# Shaping a nanobody against a helix-turn-helix protein

The target is a helix-turn-helix domain-containing protein from Pseudomonadota.

Target sequence: MEVAHLNQKQLAVRWCISEATLERWRSAGIGPKFLKLCGRALYRQADIEAYEESCLATSTKTVVAQVSVS

Starting nanobody (VHH): EVQLVESGGGLVQPGGSLRLSCAASGFTSGPYFDSWVRQAPGKGLEWVSYINSGGTYTNYADSVKGRFTISRDNSKNTLYLQMNSLRAEDTASYYCARVDLEYPEFKVWGQGTLVTVSS

The two are predicted to dock like this:
């Protein structure tokens, strides 16, 4: 089994947030897809990167959102 | 509220190097990444690199990996992009952006700095 996953603590460190924040985000449907394995939340690396890239989205809609800068 | 100001753009020869800076003013609470995004003439926006707020995790687009290095100095509230081995296709306006990981629709963008790679 290839392991390309982060647990909740590892992702919290990567994003500089608390584990409690990740728990709240999962309950609210915010953040990357996750897996439940043996009662633990695990995050696939690809799903983490997909979320990060969606936050960086550079489509026309994203460009319009920059209006709030000035 | 946060404002971002880029600097360091200019004309450089292929194979050359350039260092961009992005000075942040103001305060951001909550989780964020800072990023560099570029727009080549007549093309759409392309993300280049991003870094977490602590400076401990970085990522790069494949087109720049191994040539560009993102960094930050939190004591100066400044983001950097070191660009090495520049190519003509790197010619673009370079923008820094701060992206909220909880509310990504509220990105903050700078005004951009032009990099021209030409002989």
């Amino acid at each position: 089994m290839e392991v390309a996953h982060l647990n909740q603590k590892q992702l919290a460190v990567r994003w500089c947030i608390s584990e409690a924040t990740l728990e709240r985000w999962r309950s609210a449907g915010i953040g990357p897809k996750f897996l439940k394995l043996c009662g633990r939340a695990l995050y696939r690396q690809a799903d983490i990167e997909a979320y990060e890239e969606s936050c960086l989205a550079t489509s026309t809609k994203t460009v319009v959102a920059q209006v709030s800068v000035s | 509220e946060v404002q971002l100001v880029e600097s360091g753009g200019g004309l450089v020869q292929p194979g050359g190097s350039l260092r961009l800076s992005c000075a942040a003013s103001g305060f951001t609470s909550g989780p964020y990444f800072d990023s560099w995004v570029r727009q080549a003439p007549g093309k759409g926006l392309e993300w280049v690199s991003y870094i977490n707020s602590g400076g401990t995790y970085t990522n790069y687009a494949d087109s720049v990996k191994g040539r560009f290095t993102i960094s930050r100095d939190n004591s100066k509230n400044t983001l950097y992009l070191q660009m090495n081995s520049l190519r003509a296709e790197d010619t673009a306006s370079y923008y820094c952006a701060r992206v909220d990981l909880e509310y990504p629709e509220f990105k903050v963008w700078g005004q951009g700095t032009l990099v021209t790679v030409s002989s």

The site is mostly helical. It includes the target's nonpolar W15, W25, C55 and L56, its charged R14 and E52, a loop carrying C16 and I17, and a stretch from T58 to V63. Numbering runs sequentially along each chain, without an antibody scheme.

All structures and binding effects here are computed from modelled interfaces, not measured. Each variant makes mutations in the nanobody and is compared with the best design so far, from which it is built.

## 1. Y50S and K107R

In CDR2, Y50 hydrogen-bonds to target E52 and lies against E52 and L56. In CDR3, K107 bonds to the backbone of target C55 and touches L56 and T62. Predicted binding is weaker, so the starting design stays. The variant has no reliable modelled placement, which leaves the cause open.

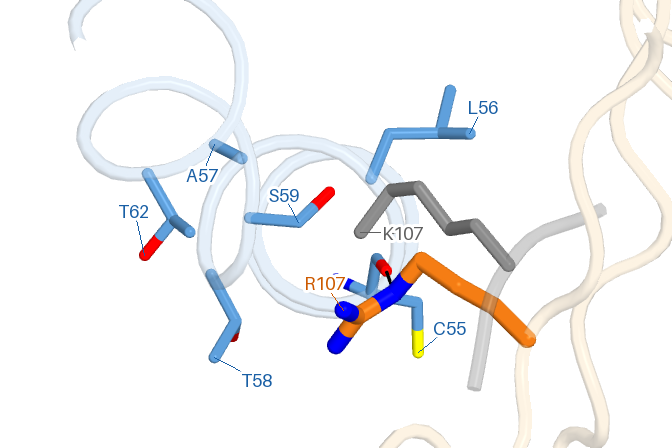
K107R near target C55, L56 and T62, with the old side chain gray, the new one orange and target residues blue. Throughout, dashed lines are the polar contacts of just the one model drawn; the text goes by what most predictions agree on, which may be fewer bonds.

## 2. F33L and G54R

F33 in CDR1 rests against target W15 and E52, while G54 in CDR2 only grazes target C16. The pair comes out ahead in the prediction and is kept. The nanobody shifts: L33 retains only the E52 contact, and R54 meets C16 as binder N52 leaves it. Giving position 54 a side chain may help cover the target's loop, though neither mutation is tested alone.

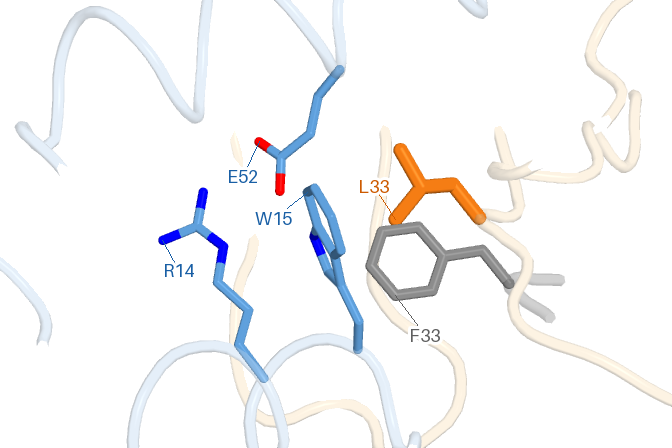
F33L beside target R14, W15 and E52.

## 3. Y50F and K107S

Binder Y50 still bonds to target E52, binder K107 bonds to the target's C55 backbone, and both touch L56. Together the mutations are predicted to be helpful, and both carry forward.

The pose moves again, placing F50 against target E52 and S107 against S59. Binder V37 and V99 gain target L56, binder N52 regains C16, and binder W47 loses E53. Better overall seating may outweigh the lost hydrogen bonds.

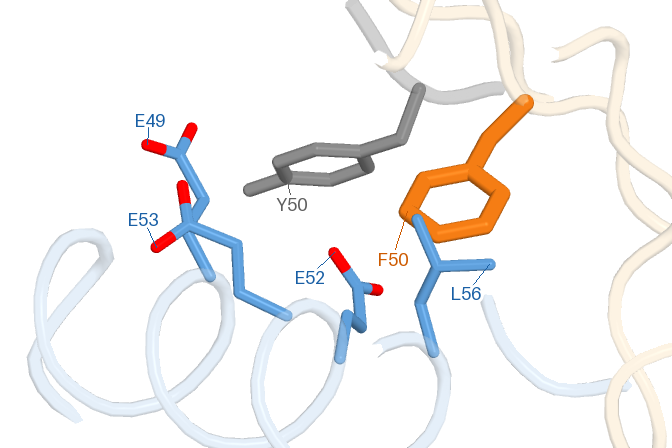
Y50F among target E49, E52, E53 and L56.

## 4. Y57W

Y57 in CDR2 lies against target R14 and hydrogen-bonds to it. With tryptophan, predicted binding is stronger, making this the best design so far. W57 keeps the packing without the bond. Its broader ring probably suits arginine, whose flat, charged end often sits well on an aromatic face.

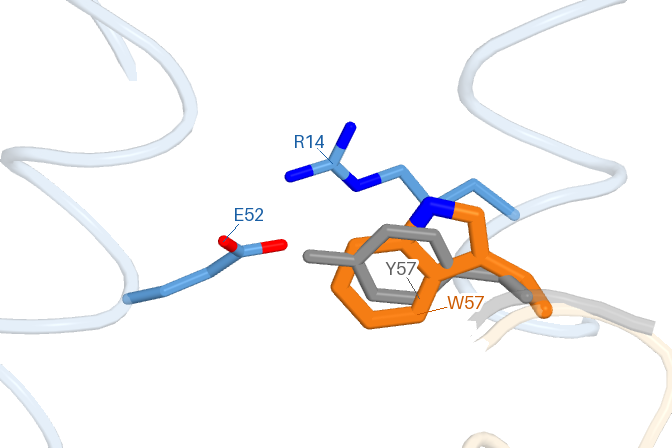
Y57W beside target R14 and E52.

## 5. W57Y and L101I

Binder W57 covers target R14. L101 in CDR3 touches target W15 and bonds through its own backbone to Y51. This variant falls behind in the prediction and is dropped. Yet Y57 bonds to target R14 and E52, and I101 adds W25 and C55 to leucine's contacts. Those gains do not explain the result, but undoing variant 4 could.

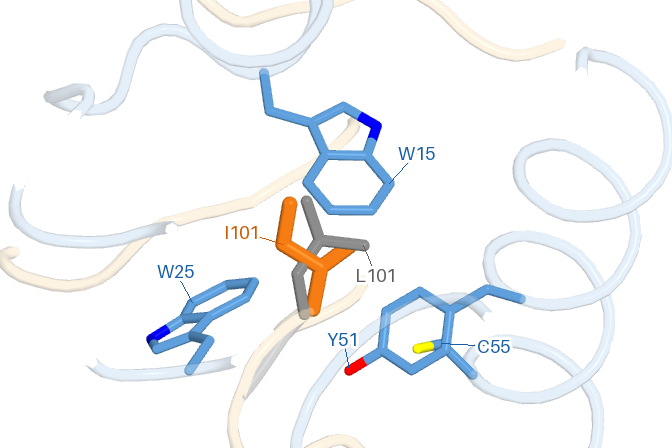
L101I among target W15, W25, Y51 and C55.

## 6. R54H

R54 in CDR2 sits against target C16. The swap is predicted to be harmless but brings no clear gain, so arginine stays. H54 makes the same contact, suggesting that arginine's length and full positive charge are not essential here.

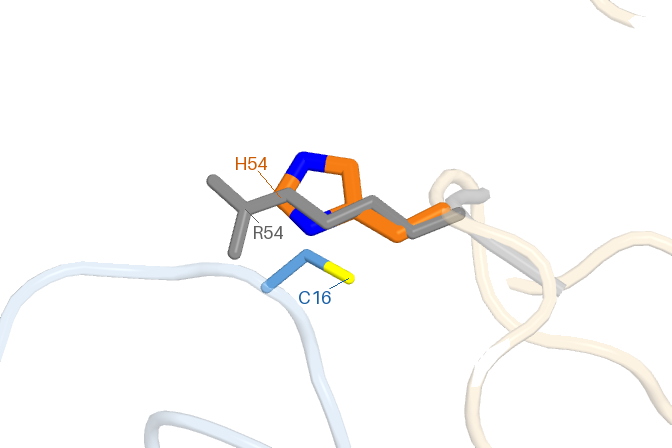
R54H next to target C16.

## 7. P31V and L101Q

P31 in CDR1 nestles against target I17 and W25, while binder L101 meets target W15 and bonds to Y51. Predicted binding is much weaker, and neither mutation is kept. The model cannot place this variant with confidence. Losing proline's rigidity or putting a polar amide on a nonpolar patch could each contribute.

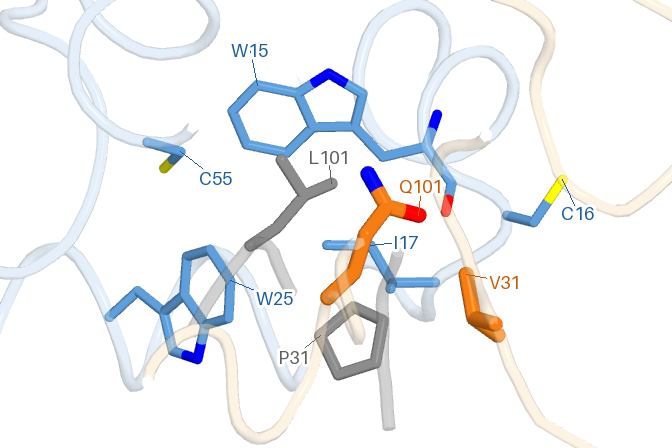
L101Q and P31V laid onto the earlier design's pose, near target W15, I17, W25 and C55.

## 8. P31L

Binder P31, which touches target I17 and W25, now changes alone. Leucine is predicted to be harmful, so proline remains. L31 reaches the same residues, and the contacts offer no explanation. Proline's compact ring may fit more closely or hold CDR1 in a useful shape.

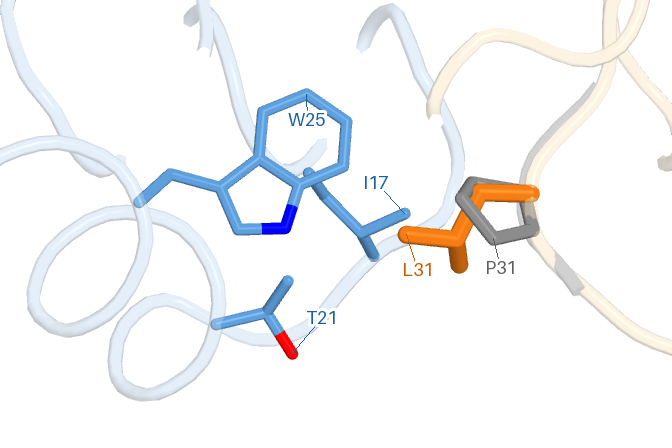
P31L beside target I17, T21 and W25.

## 9. F50G and L101E

In the best design so far, F50 contacts both E52 and L56 of the target, and L101 has its contacts with target W15 and Y51. The variant lands far behind in the prediction and is discarded. No dependable pose emerges. Glycine plausibly leaves a gap and glutamate brings charge to a nonpolar surface, but their effects cannot be separated.

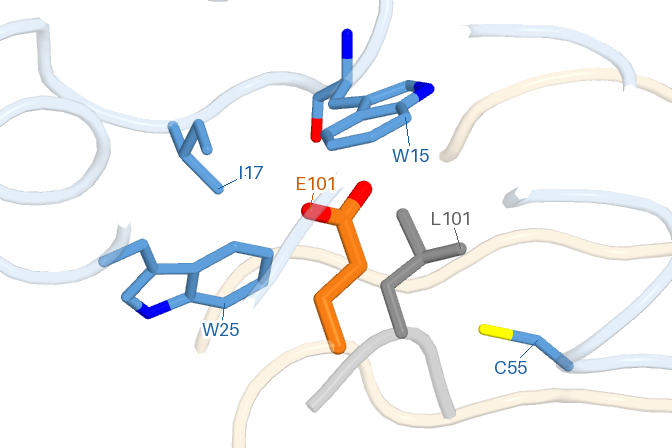
L101E laid onto the earlier design's pose, near target W15, I17, W25 and C55.

## 10. L33S

L33 in CDR1 leans on target E52. Serine makes predicted binding much weaker, and leucine stays. S33 has no lasting contact with the target, and binder F50 loses target L56. Leucine therefore seems to fill space while also supporting the packing nearby.

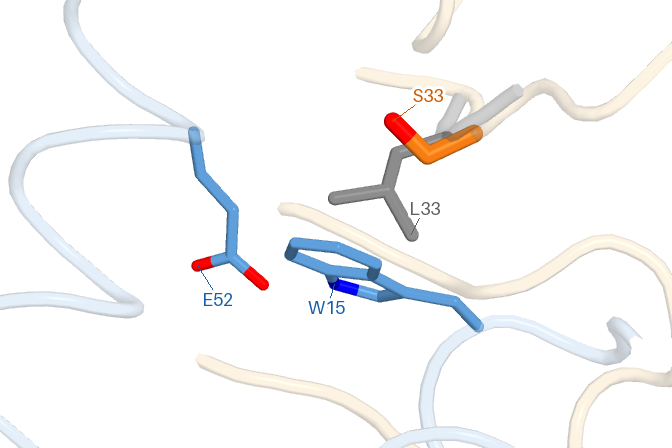
L33S near target W15 and E52.

## 11. L33I and N52S

Binder L33 touches target E52. N52 in CDR2 hydrogen-bonds to the backbone of target R14 and contacts C16. The combination is predicted to be very harmful and is set aside.

I33 still reaches target E52, but binder S52 only brushes R14. Elsewhere, binder F50 gains target E53 and binder S107 loses S59. Serine may be too short to replace asparagine's bond, although isoleucine's different branching could also matter.

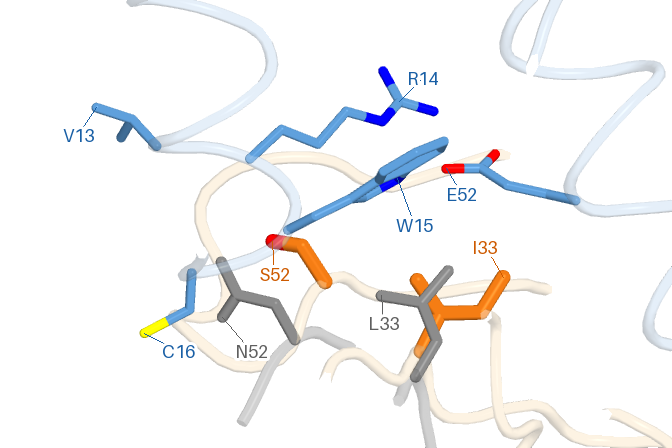
N52S and L33I near target R14, W15, C16 and E52.

## 12. P31A and F50L

Binder P31 contacts target I17 and W25, and binder F50 spans target E52 and L56. This pair comes out behind in the prediction and is not kept. A31 retains only W25, and L50 scarcely reaches E52.

Binder V37 also loses target L56, while binder L33, L101 and E102 gain target W15, W25 and I30, respectively. These additions apparently fail to make up for the coverage lost with smaller side chains.

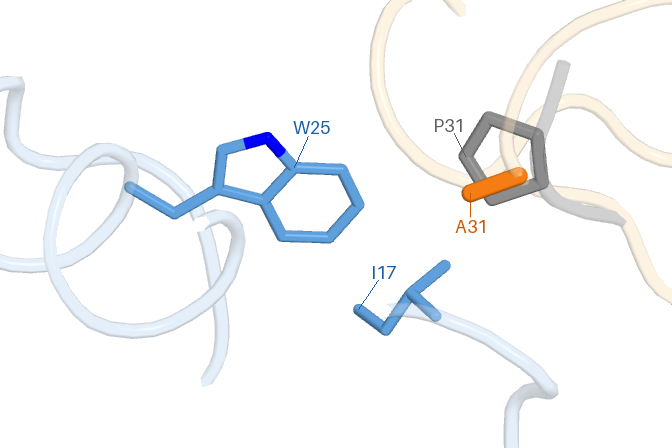
P31A beside target I17 and W25.

## 13. P104L and S107N

In CDR3, P104 lies against target C55 and T58, and S107 against S59. Predicted binding weakens sharply, so both mutations are dropped. L104 keeps only T58, while N107 adds a hydrogen bond to S59. The cost could come from losing proline's shape and C55 contact, from enlarging position 107, or from both.

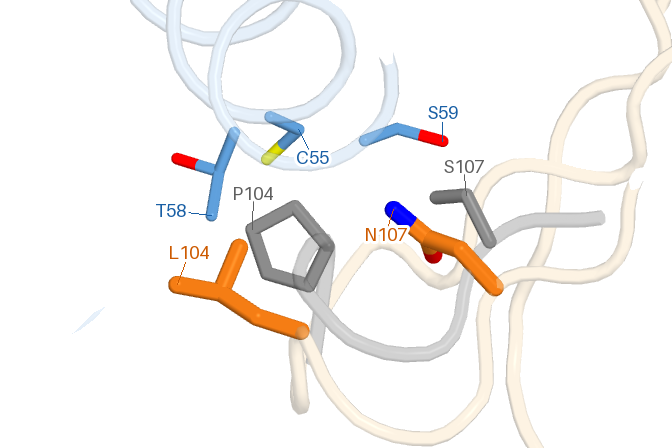
P104L and S107N near target C55, T58 and S59.

## 14. S107H

Binder S107 touches only target S59. Histidine puts the design far behind in the prediction, and serine is retained. H107 bonds to the backbones of target S59 and V63 and contacts S59, T62 and V63. Binder L101 gains target W25, but framework W109 loses target L56. The larger residue may disturb packing that matters more than its new bonds.

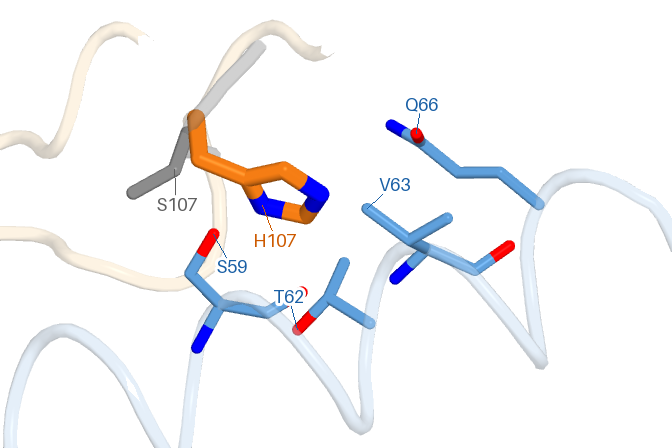
S107H among target S59, T62, V63 and Q66.

## 15. F50M

The ring of binder F50 rests on target E52 and L56. Methionine gives weaker predicted binding and is not adopted. M50 keeps E52 but loses L56, while binder L33 gains target W15. A flat, rigid ring probably covers this helix better than a flexible chain does.

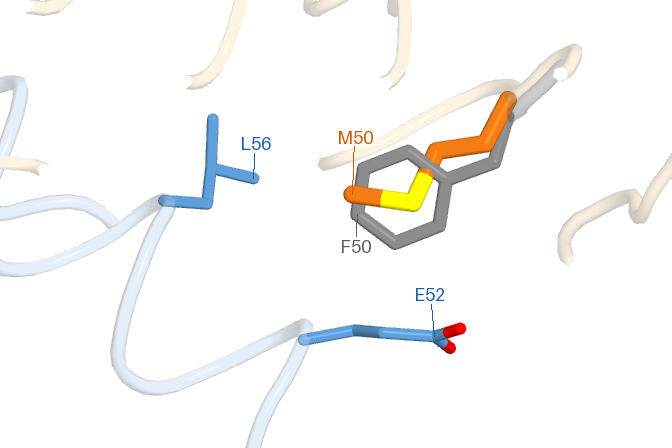
F50M beside target E52 and L56.

## 16. R54W

Binder R54 contacts C16 in the target's loop. The mutation is predicted to be harmful, leaving arginine in place. W54 also touches C16, so the contacts do not account for the difference. Tryptophan may be too bulky or too nonpolar for a spot that accepts arginine and histidine.

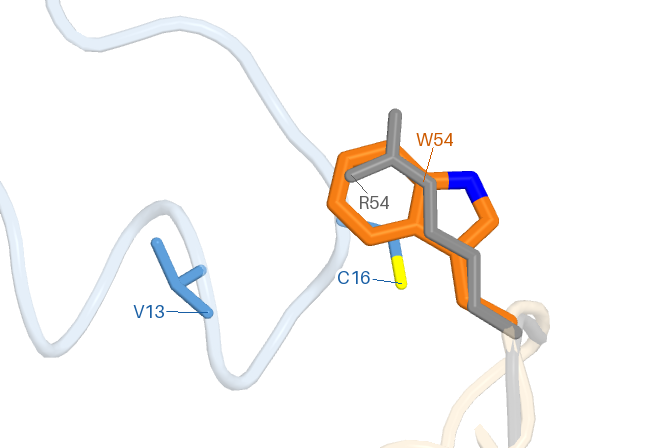
R54W near target V13 and C16.

## 17. R54G and W57Y

Binder R54 and W57, which cover target C16 and R14, return to their starting identities. Predicted binding is far weaker, and the reversions are rejected. G54 hardly reaches C16, while Y57 lies against target R14 and bonds to R14 and E52. The drop is larger than undoing variant 4 alone would suggest, so a side chain at position 54 probably contributes too.

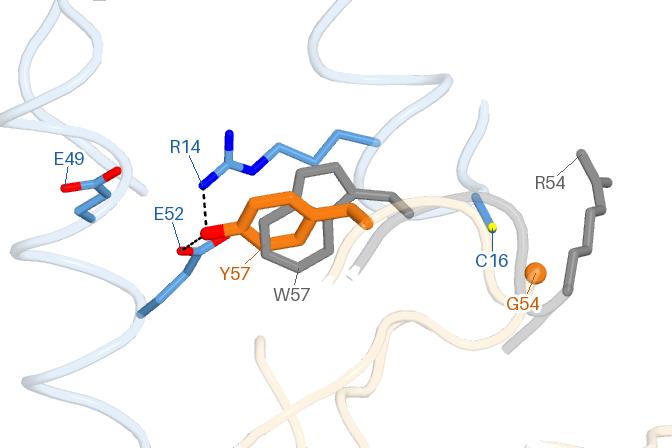
W57Y and R54G near target R14, C16, E49 and E52.

## What this target wants from a binder

The overall best is variant 4, which carries F33L, Y50F, G54R, Y57W and K107S. Its predicted binding is far stronger than that of the start, and its interface is modelled with confidence.

Final sequence: EVQLVESGGGLVQPGGSLRLSCAASGFTSGPYLDSWVRQAPGKGLEWVSFINSRGTWTNYADSVKGRFTISRDNSKNTLYLQMNSLRAEDTASYYCARVDLEYPEFSVWGQGTLVTVSS

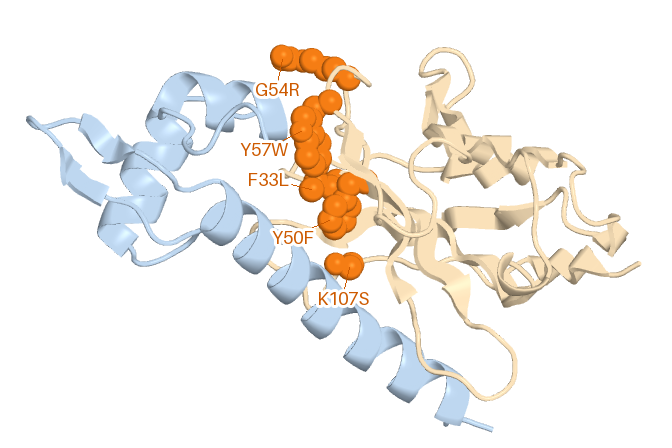
The final complex, with the target pale blue, the binder pale orange and side chains that differ from the start as orange spheres.

The predictions favor close, largely nonpolar packing along the target's helices. Binder L33 and an aromatic F50 cover target E52, while binder V37, W47, F50, V99 and W109 surround target L56. At target R14 and C16, the preferred CDR2 has a broad ring at 57, arginine or histidine at 54, and N52 bonding to the target's backbone.

They also favor proline at binder position 31, against target I17 and W25, and a small serine at 107, beside target S59. Binder L101 and P104 look worth keeping against target W15 and C55, though they change only alongside other mutations.

The predictions argue against shrinking binder position 33 to serine, removing the ring at 50, placing glycine or tryptophan at 54, or enlarging 107. Extra hydrogen bonds are a poor guide here: at 57 and 107, the favored residues make none with the target.